# A minibinder against Crocodylidpoxvirus glutaredoxin 2

The target was glutaredoxin 2 from Crocodylidpoxvirus.

Target sequence: MVKLILVGKSYCAMCRFAHALLNQPAITDKYELLCVNSFSLFSKENCLDLIGADRAYGVLTNLNNDPRYKSGVMLFKEEGDGSVKLVDLTKQLTLAATYGTDSVSIPELVAAIDSA

Starting binder sequence: SEERRLLERLRRALAEAQGLFARGEVRSRRGRRKLREIRRLARRLERRVRARGQREMADDLRSLIEASRRGGISPEFFVEELAKYVKVFEDELN

A model of the two together, with the target as the first chain:
């Protein structure tokens, strides 16, 4: 099962919108959702406990080089081979924040996750 | 209140740290002593946030403090992020 890693901070409202969007049965039936705070990924001990060393390295590498890190919320998916890819949910999060979670098309959300 | 006094101490310590950072004193004896003081105050903040039922904010603070203690983030990043939680908690008290 493909794993989704939602990284955020409690002061960021977009993190709550992202969680509400991804924590729907249509999504959690298809993907395993892991929620972590961004600071836990900068502590090696916590990274090893939460997401494993290879996933932690992939996430940290993406965070260091991605201008989207400033958004305060990021979504990654872990492929079956252990590679970690950044998922761009900007459109879906904007819709959820503006019109509510039910305004977001599930097929489009799944397509955004799968095409990453 | 004890919580407001804690926030006042934190705001002062954070401002002093930013002054030290601007003067290039982040690795000085004074800078490191100030950072240790701020971590102690931040742990007190974590406990009060958790006692008020704000589990996610408390967990964030725990992870942020741990990252600072283990050298996983810069002192400047630690101070900047902690100030955001101080502001959020202060707003909840008002």
């Amino acid at each position: 099962m493909v794993k989704l890693i939602l990284v955020g901070k409690s002061y960021c409202a977009m993190c709550r919108f992202a969680h509400a969007l991804l924590n729907q049965p249509a999504i959690t039936d298809k993907y395993e959702l892991l929620c972590v705070n961004s600071f836990s990924l900068f502590s090696k001990e916590n990274c090893l406990d939460l997401i494993g060393a290879d996933r932690a390295y992939g996430v940290l590498t993406n965070l260091n080089n991605d201008p989207r890190y400033k958004s305060g919320v990021m979504l990654f998916k872990e492929e079956g081979d252990g590679s970690v890819k950044l998922v761009d949910l900007t459109k879906q999060l904007t819709l959820a924040a503006t019109y509510g979670t039910d305004s977001v098309s599930i097929p489009e959300l799944v397509a955004a996750i799968d095409s990453a | 209140s004890e919580e407001r006094r804690l926030l006042e101490r934190l705001r002062r310590a954070l401002a002093e740290a930013q002054g030290l950072f601007a003067r290039g004193e982040v690795r000085s004896r004074r800078g490191r002593r100030k950072l240790r003081e701020i971590r102690r105050l931040a742990r007190r903040l974590e406990r009060r946030v958790r006692a008020r039922g704000q589990r996610e904010m408390a967990d964030d603070l725990r992870s942020l403090i741990e990252a600072s203690r283990r050298g996983g983030i810069s002192p400047e990043f630690f101070v900047e992020e902690l100030a955001k939680y101080v502001k959020v908690f202060e707003d909840e008290l008002n």

All structures and binding effects described here came from computation, and none was measured.

## Mutant 1: L64N and R70M

Against the parent sequence, L64N with R70M likely lost on binding. In helix 3 of the binder, Leu64 had rested against target Phe39, and Arg70 had formed a salt bridge with target Glu45. The mutant could not be placed reliably on the target. Putting a polar amide beside an aromatic ring may have hurt, as may removing the positive charge, but the effects could not be separated. Neither mutation was kept.

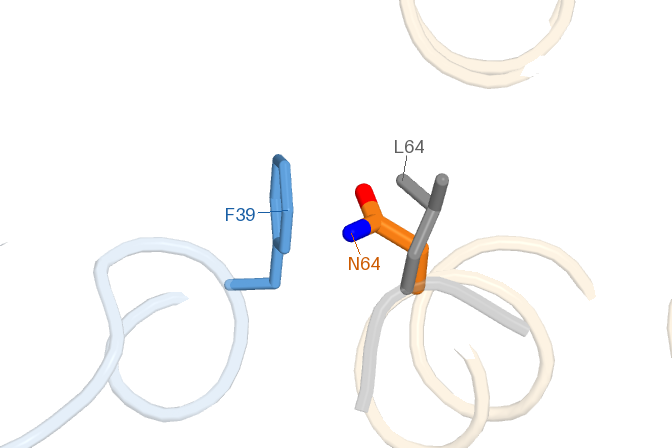
L64N near target Phe39, laid onto the parent's pose, with the old side chain gray, the new one orange and the target's residues blue. Throughout, dashed lines are the polar contacts of just the one model drawn; some don't hold up in repeat predictions, and the text doesn't count them.

## Mutant 2: Y85T

Adding Y85T to the binder was expected to weaken binding. Binder Tyr85, in helix 4, had lain against target Tyr11 and Phe39, and no dependable complex emerged with threonine in its place. The short side chain probably could not replace the ring in this aromatic cluster. The parent sequence stood.

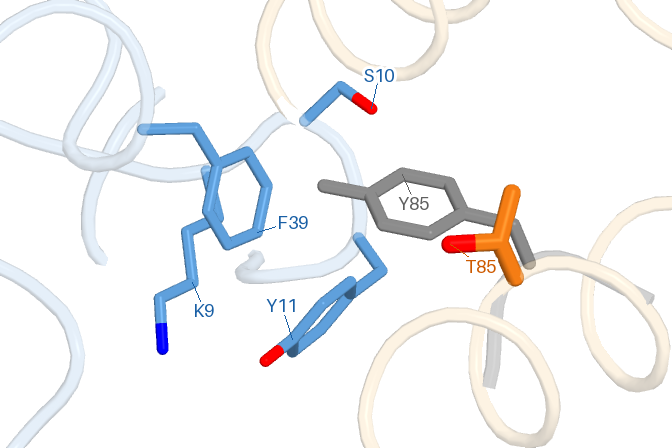
Y85T laid onto the parent's pose, beside target Lys9, Ser10, Tyr11 and Phe39.

## Mutant 3: M57V

Per the model, M57V probably impaired recognition of the target. Binder Met57, in helix 3, had only grazed target Ser10, yet the valine mutant's position on the target was uncertain. So faint a contact did not explain the loss. The mutation was set aside.

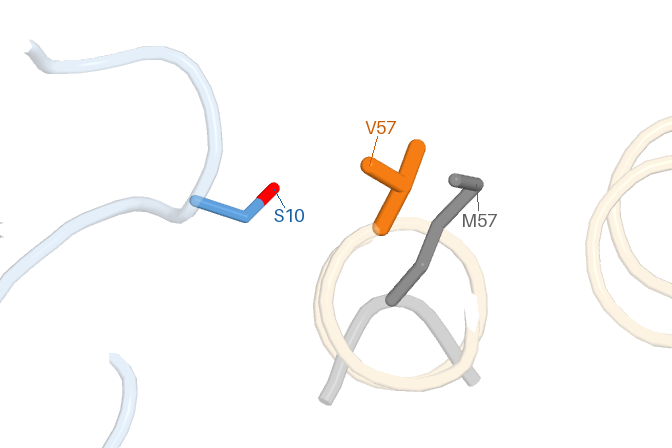
M57V beside target Ser10.

## Mutant 4: M57V and E81G

When M57V and E81G were introduced together, predicted binding weakened. Binder Glu81, in helix 4, had made a salt bridge with target Lys9, hydrogen-bonded to Tyr11 and leaned on Phe39. Glycine offers none of that chemistry and tends to loosen helices, and no clear binding mode was found. However, M57V had already fared worse alone, so the loss could not be assigned to E81G. The pair was dropped.

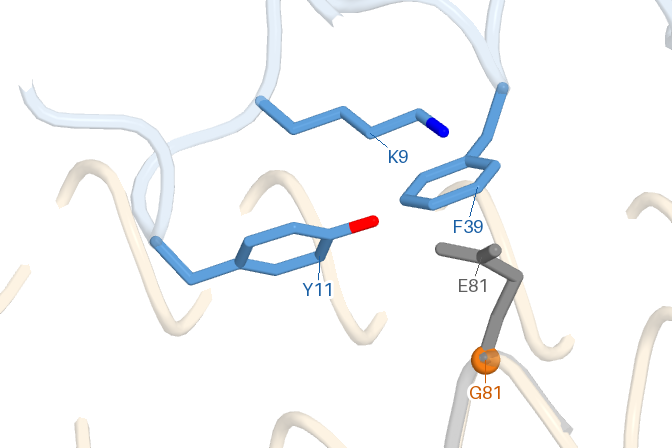
E81G laid onto the parent's pose, with target Lys9, Tyr11 and Phe39.

## Mutant 5: D60F

With D60F, computed binding went down. Binder Asp60, in helix 3, had hydrogen-bonded to the backbone and side chain of target Ser10 while also touching Phe39. A phenyl ring cannot accept those bonds as a carboxylate does, which may be why the mutant had no well-defined placement. Aspartate stayed.

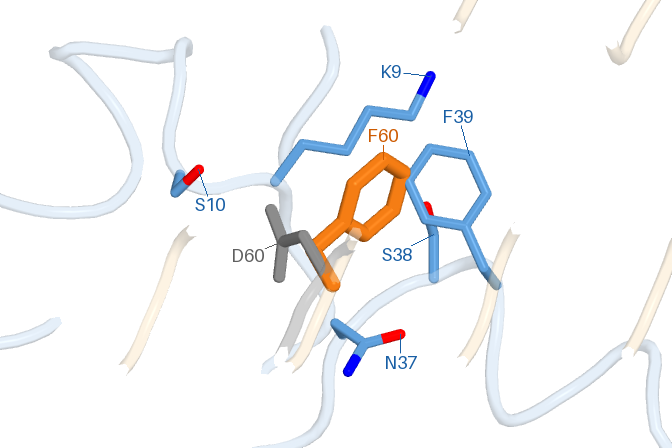
D60F laid onto the parent's pose, among target Lys9, Ser10, Asn37, Ser38 and Phe39.

## Mutant 6: E56Y

E56Y gave a better predicted binder. Binder Glu56, in helix 3, had merely brushed target Ser10, whereas tyrosine settled against target Ser10, Cys15, Arg16, His19 and Cys35. Its broad ring probably buried a surface that the charged glutamate had left uncovered.

Nearby, binder Asp60 gained a hydrogen bond to target Asn37 as binder Ser63 lost its own, and binder Arg70 gained a salt bridge with target Asp49. Some packing on target Ser40 and Phe42 disappeared. E56Y became part of the parent sequence.

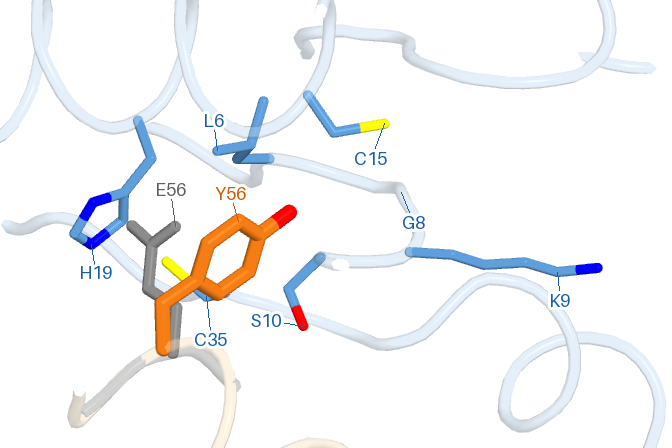
E56Y, with the old binder laid onto the new pose, among target Leu6, Ser10, Cys15, His19 and Cys35.

## Mutant 7: F77L

Set against the new parent sequence, F77L likely won on binding. At this helix 4 position, the binder's old phenylalanine and new leucine both met target Phe39. The differences lay elsewhere: binder Tyr56 reached target Leu6, and binder Ser63 contacted target Val36 and hydrogen-bonded to the backbone of Asn37. Some packing was lost, including that of binder Leu64 on target Phe39. The smaller hydrophobic side chain may have let the binder seat itself more favorably. F77L was carried forward.

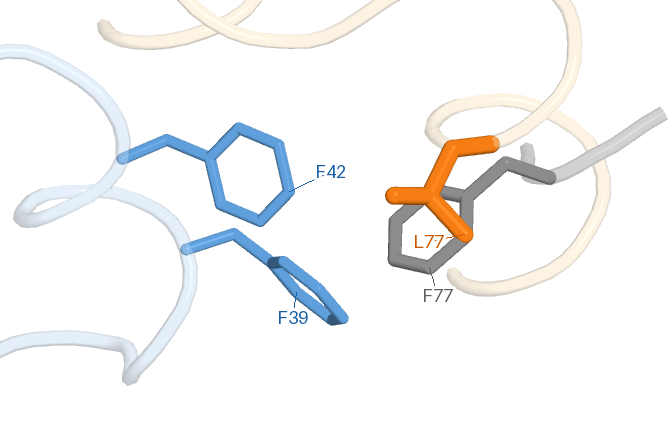
F77L beside target Phe39 and Phe42.

## Mutant 8: Y56H

Putting Y56H into the binder was predicted to make binding much weaker. Binder Tyr56 had covered the target patch formed by Leu6, Ser10, Cys15, Arg16, His19 and Cys35. With histidine, no trustworthy arrangement of the complex appeared. A smaller, more polar ring was apparently a poor substitute on this partly hydrophobic surface, and tyrosine was retained.

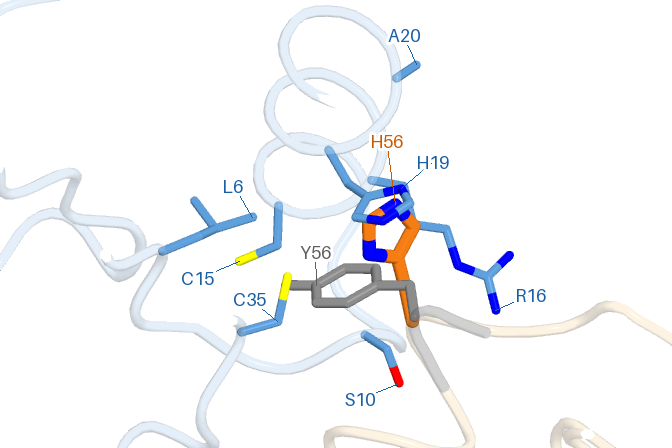
Y56H laid onto the parent's pose, with target Leu6, Ser10, Cys15, Arg16, His19 and Cys35.

## Mutant 9: A67L

According to the model, A67L probably enhanced recognition of the target. Binder Ala67, in helix 3, had scarcely reached target Phe39, Ser40 and Asn46. Leucine packed against them, and binder Ser63 added contact with target Asn37. The longer nonpolar side chain plausibly filled a gap beside the target's phenyl ring that a methyl group had left open. A67L joined the parent sequence.

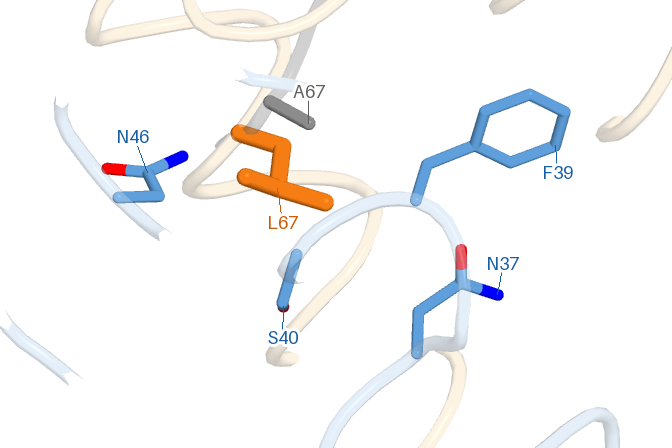
A67L among target Asn37, Phe39, Ser40 and Asn46.

## Mutant 10: M57V and Y85T

Once M57V and Y85T were introduced together, modelled binding improved. Binder Val57 stayed peripheral, skimming target Ser10 and Arg16. Binder Tyr85 had by now been resting on target Tyr11 and hydrogen-bonding to Asn37, while threonine hardly met Ser10 and Tyr11. Elsewhere, binder Tyr56 added contact with target Lys9, and binder Glu81 and Val88 gained packing on target Tyr11, although Glu81 lost its salt bridge to Lys9.

Each mutation had fared worse alone in the starting sequence, and their own contacts did not explain the reversal. The intervening mutations, or the pairing itself, may have changed what these positions needed. Both were kept, though neither could be credited separately.

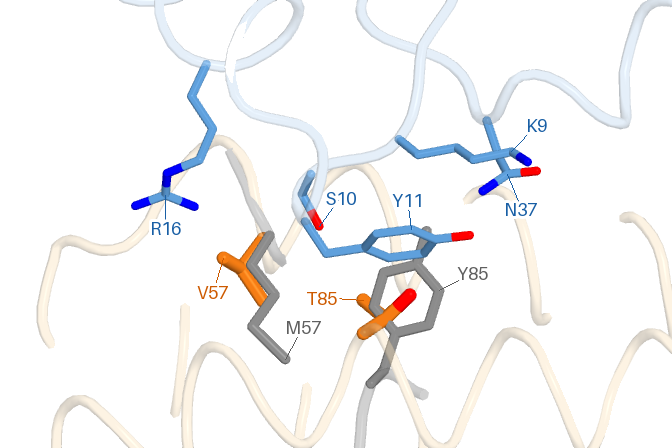
Y85T and M57V with target Lys9, Ser10, Tyr11, Arg16 and Asn37.

## Mutant 11: Y56A

For Y56A, predicted binding fell steeply. Binder Tyr56 had spanned the target patch around Cys15, His19 and Cys35. With alanine, the binder shifted and this position met target Leu63 instead. The movement suggested that the ring helped hold the whole binder in place. The parent sequence was unchanged.

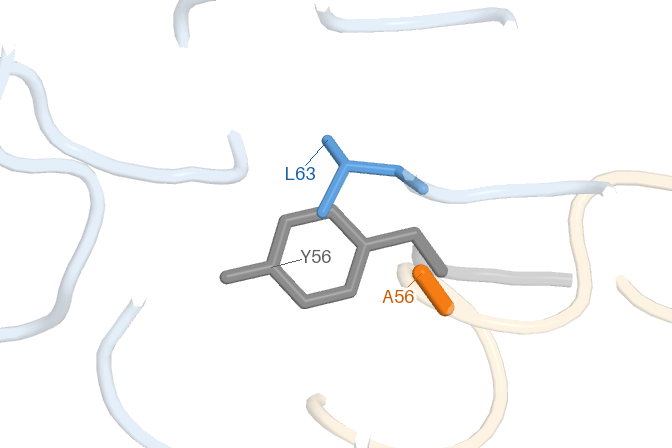
Y56A near target Leu63, with the old binder laid onto the new pose.

## Mutant 12: Y56W

Y56W made a far worse binder in the prediction. Tryptophan covered much the same target patch as tyrosine, adding Gly8 and losing Arg16. Meanwhile, binder Ser63 lost its packing on target Val36 and its hydrogen bond to the backbone of Asn37. The bulkier ring may have disturbed the fit further along helix 3, although these changes only partly accounted for so large a drop. Tyrosine remained.

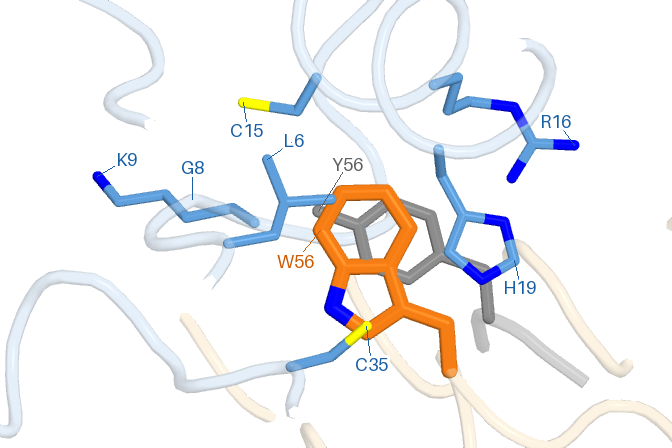
Y56W among target Leu6, Gly8, Lys9, Cys15, Arg16, His19 and Cys35.

## Mutant 13: L64V and E92Q

Compared with the parent sequence, L64V with E92Q likely tied on binding. Binder Leu64 now lay against target Asn37, and valine preserved that contact. In helix 4, binder position 92 only grazed target Arg16, whether charged or neutral. Binder Glu81 gained packing on target Lys9 and Asn37 and a hydrogen bond to the latter, but the added contacts brought no evident benefit. The pair was not adopted.

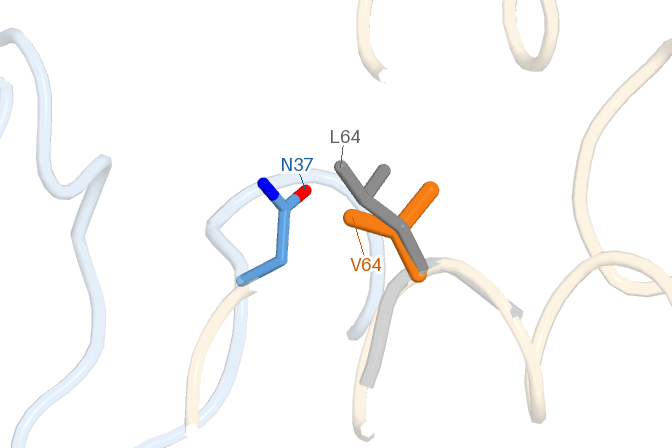
L64V beside target Asn37.

## Mutant 14: D60G

Adding D60G was expected to weaken binding greatly. Binder Asp60 had been linking target Ser10, in a loop, and Asn37, in a strand, through hydrogen bonds. Glycine removed the side chain responsible, and the model could not settle on a placement. Loss of that polar link was the likely cause, perhaps compounded by a more flexible helix. The mutation was discarded.

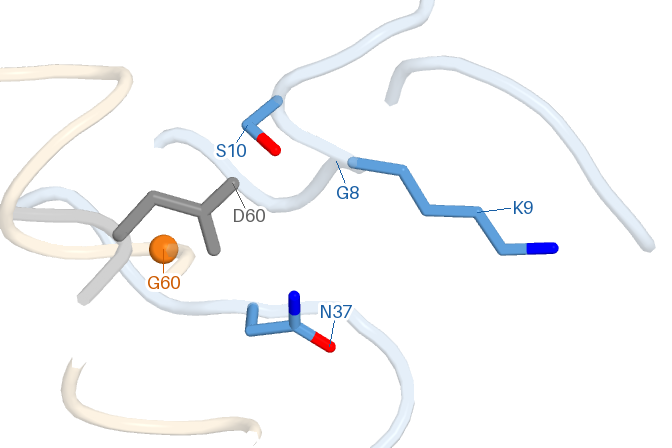
D60G with target Gly8, Lys9, Ser10 and Asn37.

## Mutant 15: E92D

By the model's account, E92D probably left recognition of the target intact. Binder Glu92 had made only glancing contact with target Arg16, and the shorter aspartate had no persistent partner on the target. As with glutamine earlier, there seemed little to lose at this edge of the interface. The parent sequence kept glutamate.

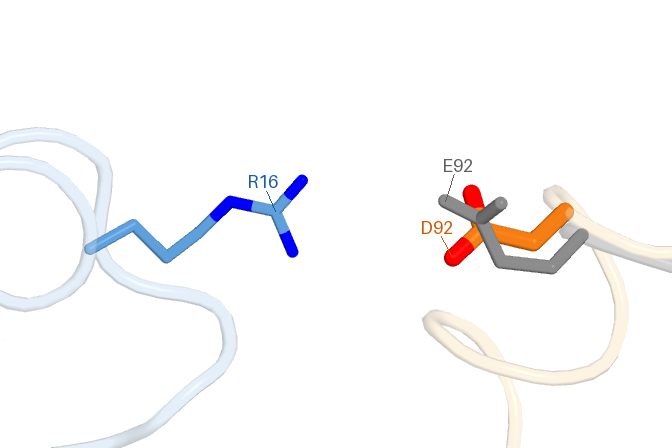
E92D near target Arg16.

## Mutant 16: D60L

When D60L was introduced, computed binding weakened sharply. Leucine lay against target Lys9, Ser10, Cys35 and Val36, but lacked aspartate's hydrogen bonds to Ser10 and Asn37. New hydrogen bonds formed from binder Tyr56 to the backbone of target Lys9 and from binder Thr85 to target Ser10, while some neighboring packing was lost. Hydrophobic contact at position 60 apparently could not replace the carboxylate's polar interactions, and aspartate was retained.

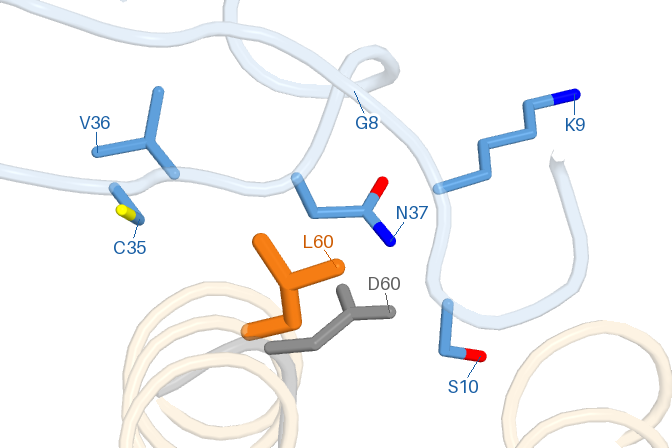
D60L among target Gly8, Lys9, Ser10, Cys35, Val36 and Asn37.

## Mutant 17: D60S and K84A

With D60S and K84A, predicted binding went far down. Binder Asp60 had bonded to target Ser10 and Asn37, and binder Lys84, in helix 4, had lain against target Tyr11. The mutant yielded no convincing complex. Serine can form hydrogen bonds but is shorter than aspartate and uncharged, so a loss would fit the other results at position 60. K84A was never tried alone, however, and may have contributed. Neither was carried forward.

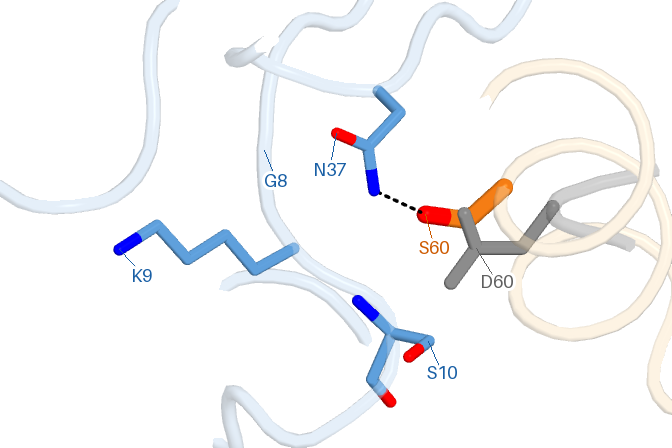
D60S with target Gly8, Lys9, Ser10 and Asn37.

## Mutant 18: Y56T

Y56T produced a much poorer predicted binder. Of the broad patch that binder Tyr56 had covered, threonine only brushed target Ser10, and the binder moved. Binder Asp60 lost its hydrogen bond to target Asn37, binder Ser63 traded that residue's backbone for its side chain, and binder Asp60 and Leu64 returned to target Phe39. These contacts resembled those of the starting design, again suggesting that tyrosine helped set the binder's position. The parent sequence stood.

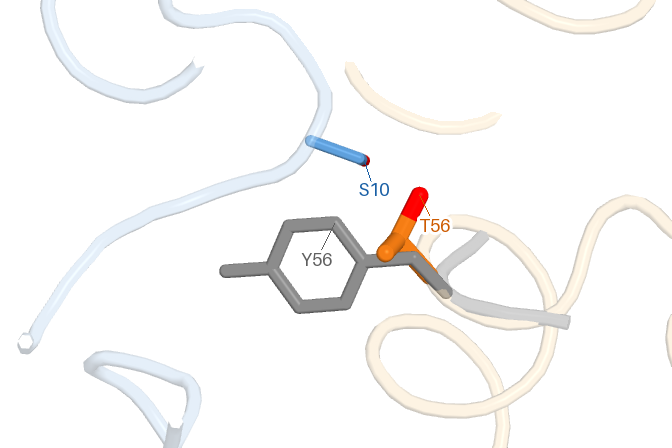
Y56T near target Ser10, with the old binder laid onto the new pose.

## What this target wanted from a binder

The best design was mutant 10, which carried E56Y, M57V, A67L, F77L and Y85T. It was predicted to bind far better than the starting sequence, and its interface was modelled with confidence.

Final binder sequence: SEERRLLERLRRALAEAQGLFARGEVRSRRGRRKLREIRRLARRLERRVRARGQRYVADDLRSLIELSRRGGISPELFVEELAKTVKVFEDELN

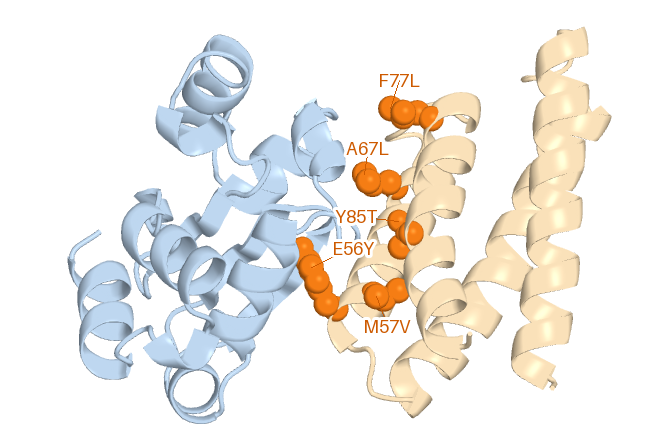
The whole final complex, with the target pale blue, the binder pale orange and the side chains that differ from the start as orange spheres.

Above all, the predictions favored an aromatic anchor beside a polar one on helix 3 of the binder. Tyrosine at position 56 covered the target patch around Leu6, Cys15, His19 and Cys35, while aspartate at position 60 hydrogen-bonded to target Ser10 and Asn37. Further along the helix, the small, polar binder Ser63 bonded to target Ser40 and the backbone of Asn37, and binder Arg70 paired with target Asp49, although neither binder residue was varied alone.

Around target Phe39, the predictions favored leucine at binder positions 67 and 77, which meant a larger side chain at the first and a smaller one at the second. Binder Glu81, Lys84 and Val88 flanked target Tyr11, but their individual contributions were not established. Binder Val57 and Thr85 were favored only as a pair in the later background, while positions 64 and 92 tolerated conservative mutations.

The predictions argued most strongly against replacing either anchor. Histidine, alanine, threonine and tryptophan all did far worse than tyrosine at position 56, so neither aromaticity nor bulk appeared sufficient. At position 60, every mutant that gave up the carboxylate was predicted to bind less well, even when it gained hydrophobic contact in exchange.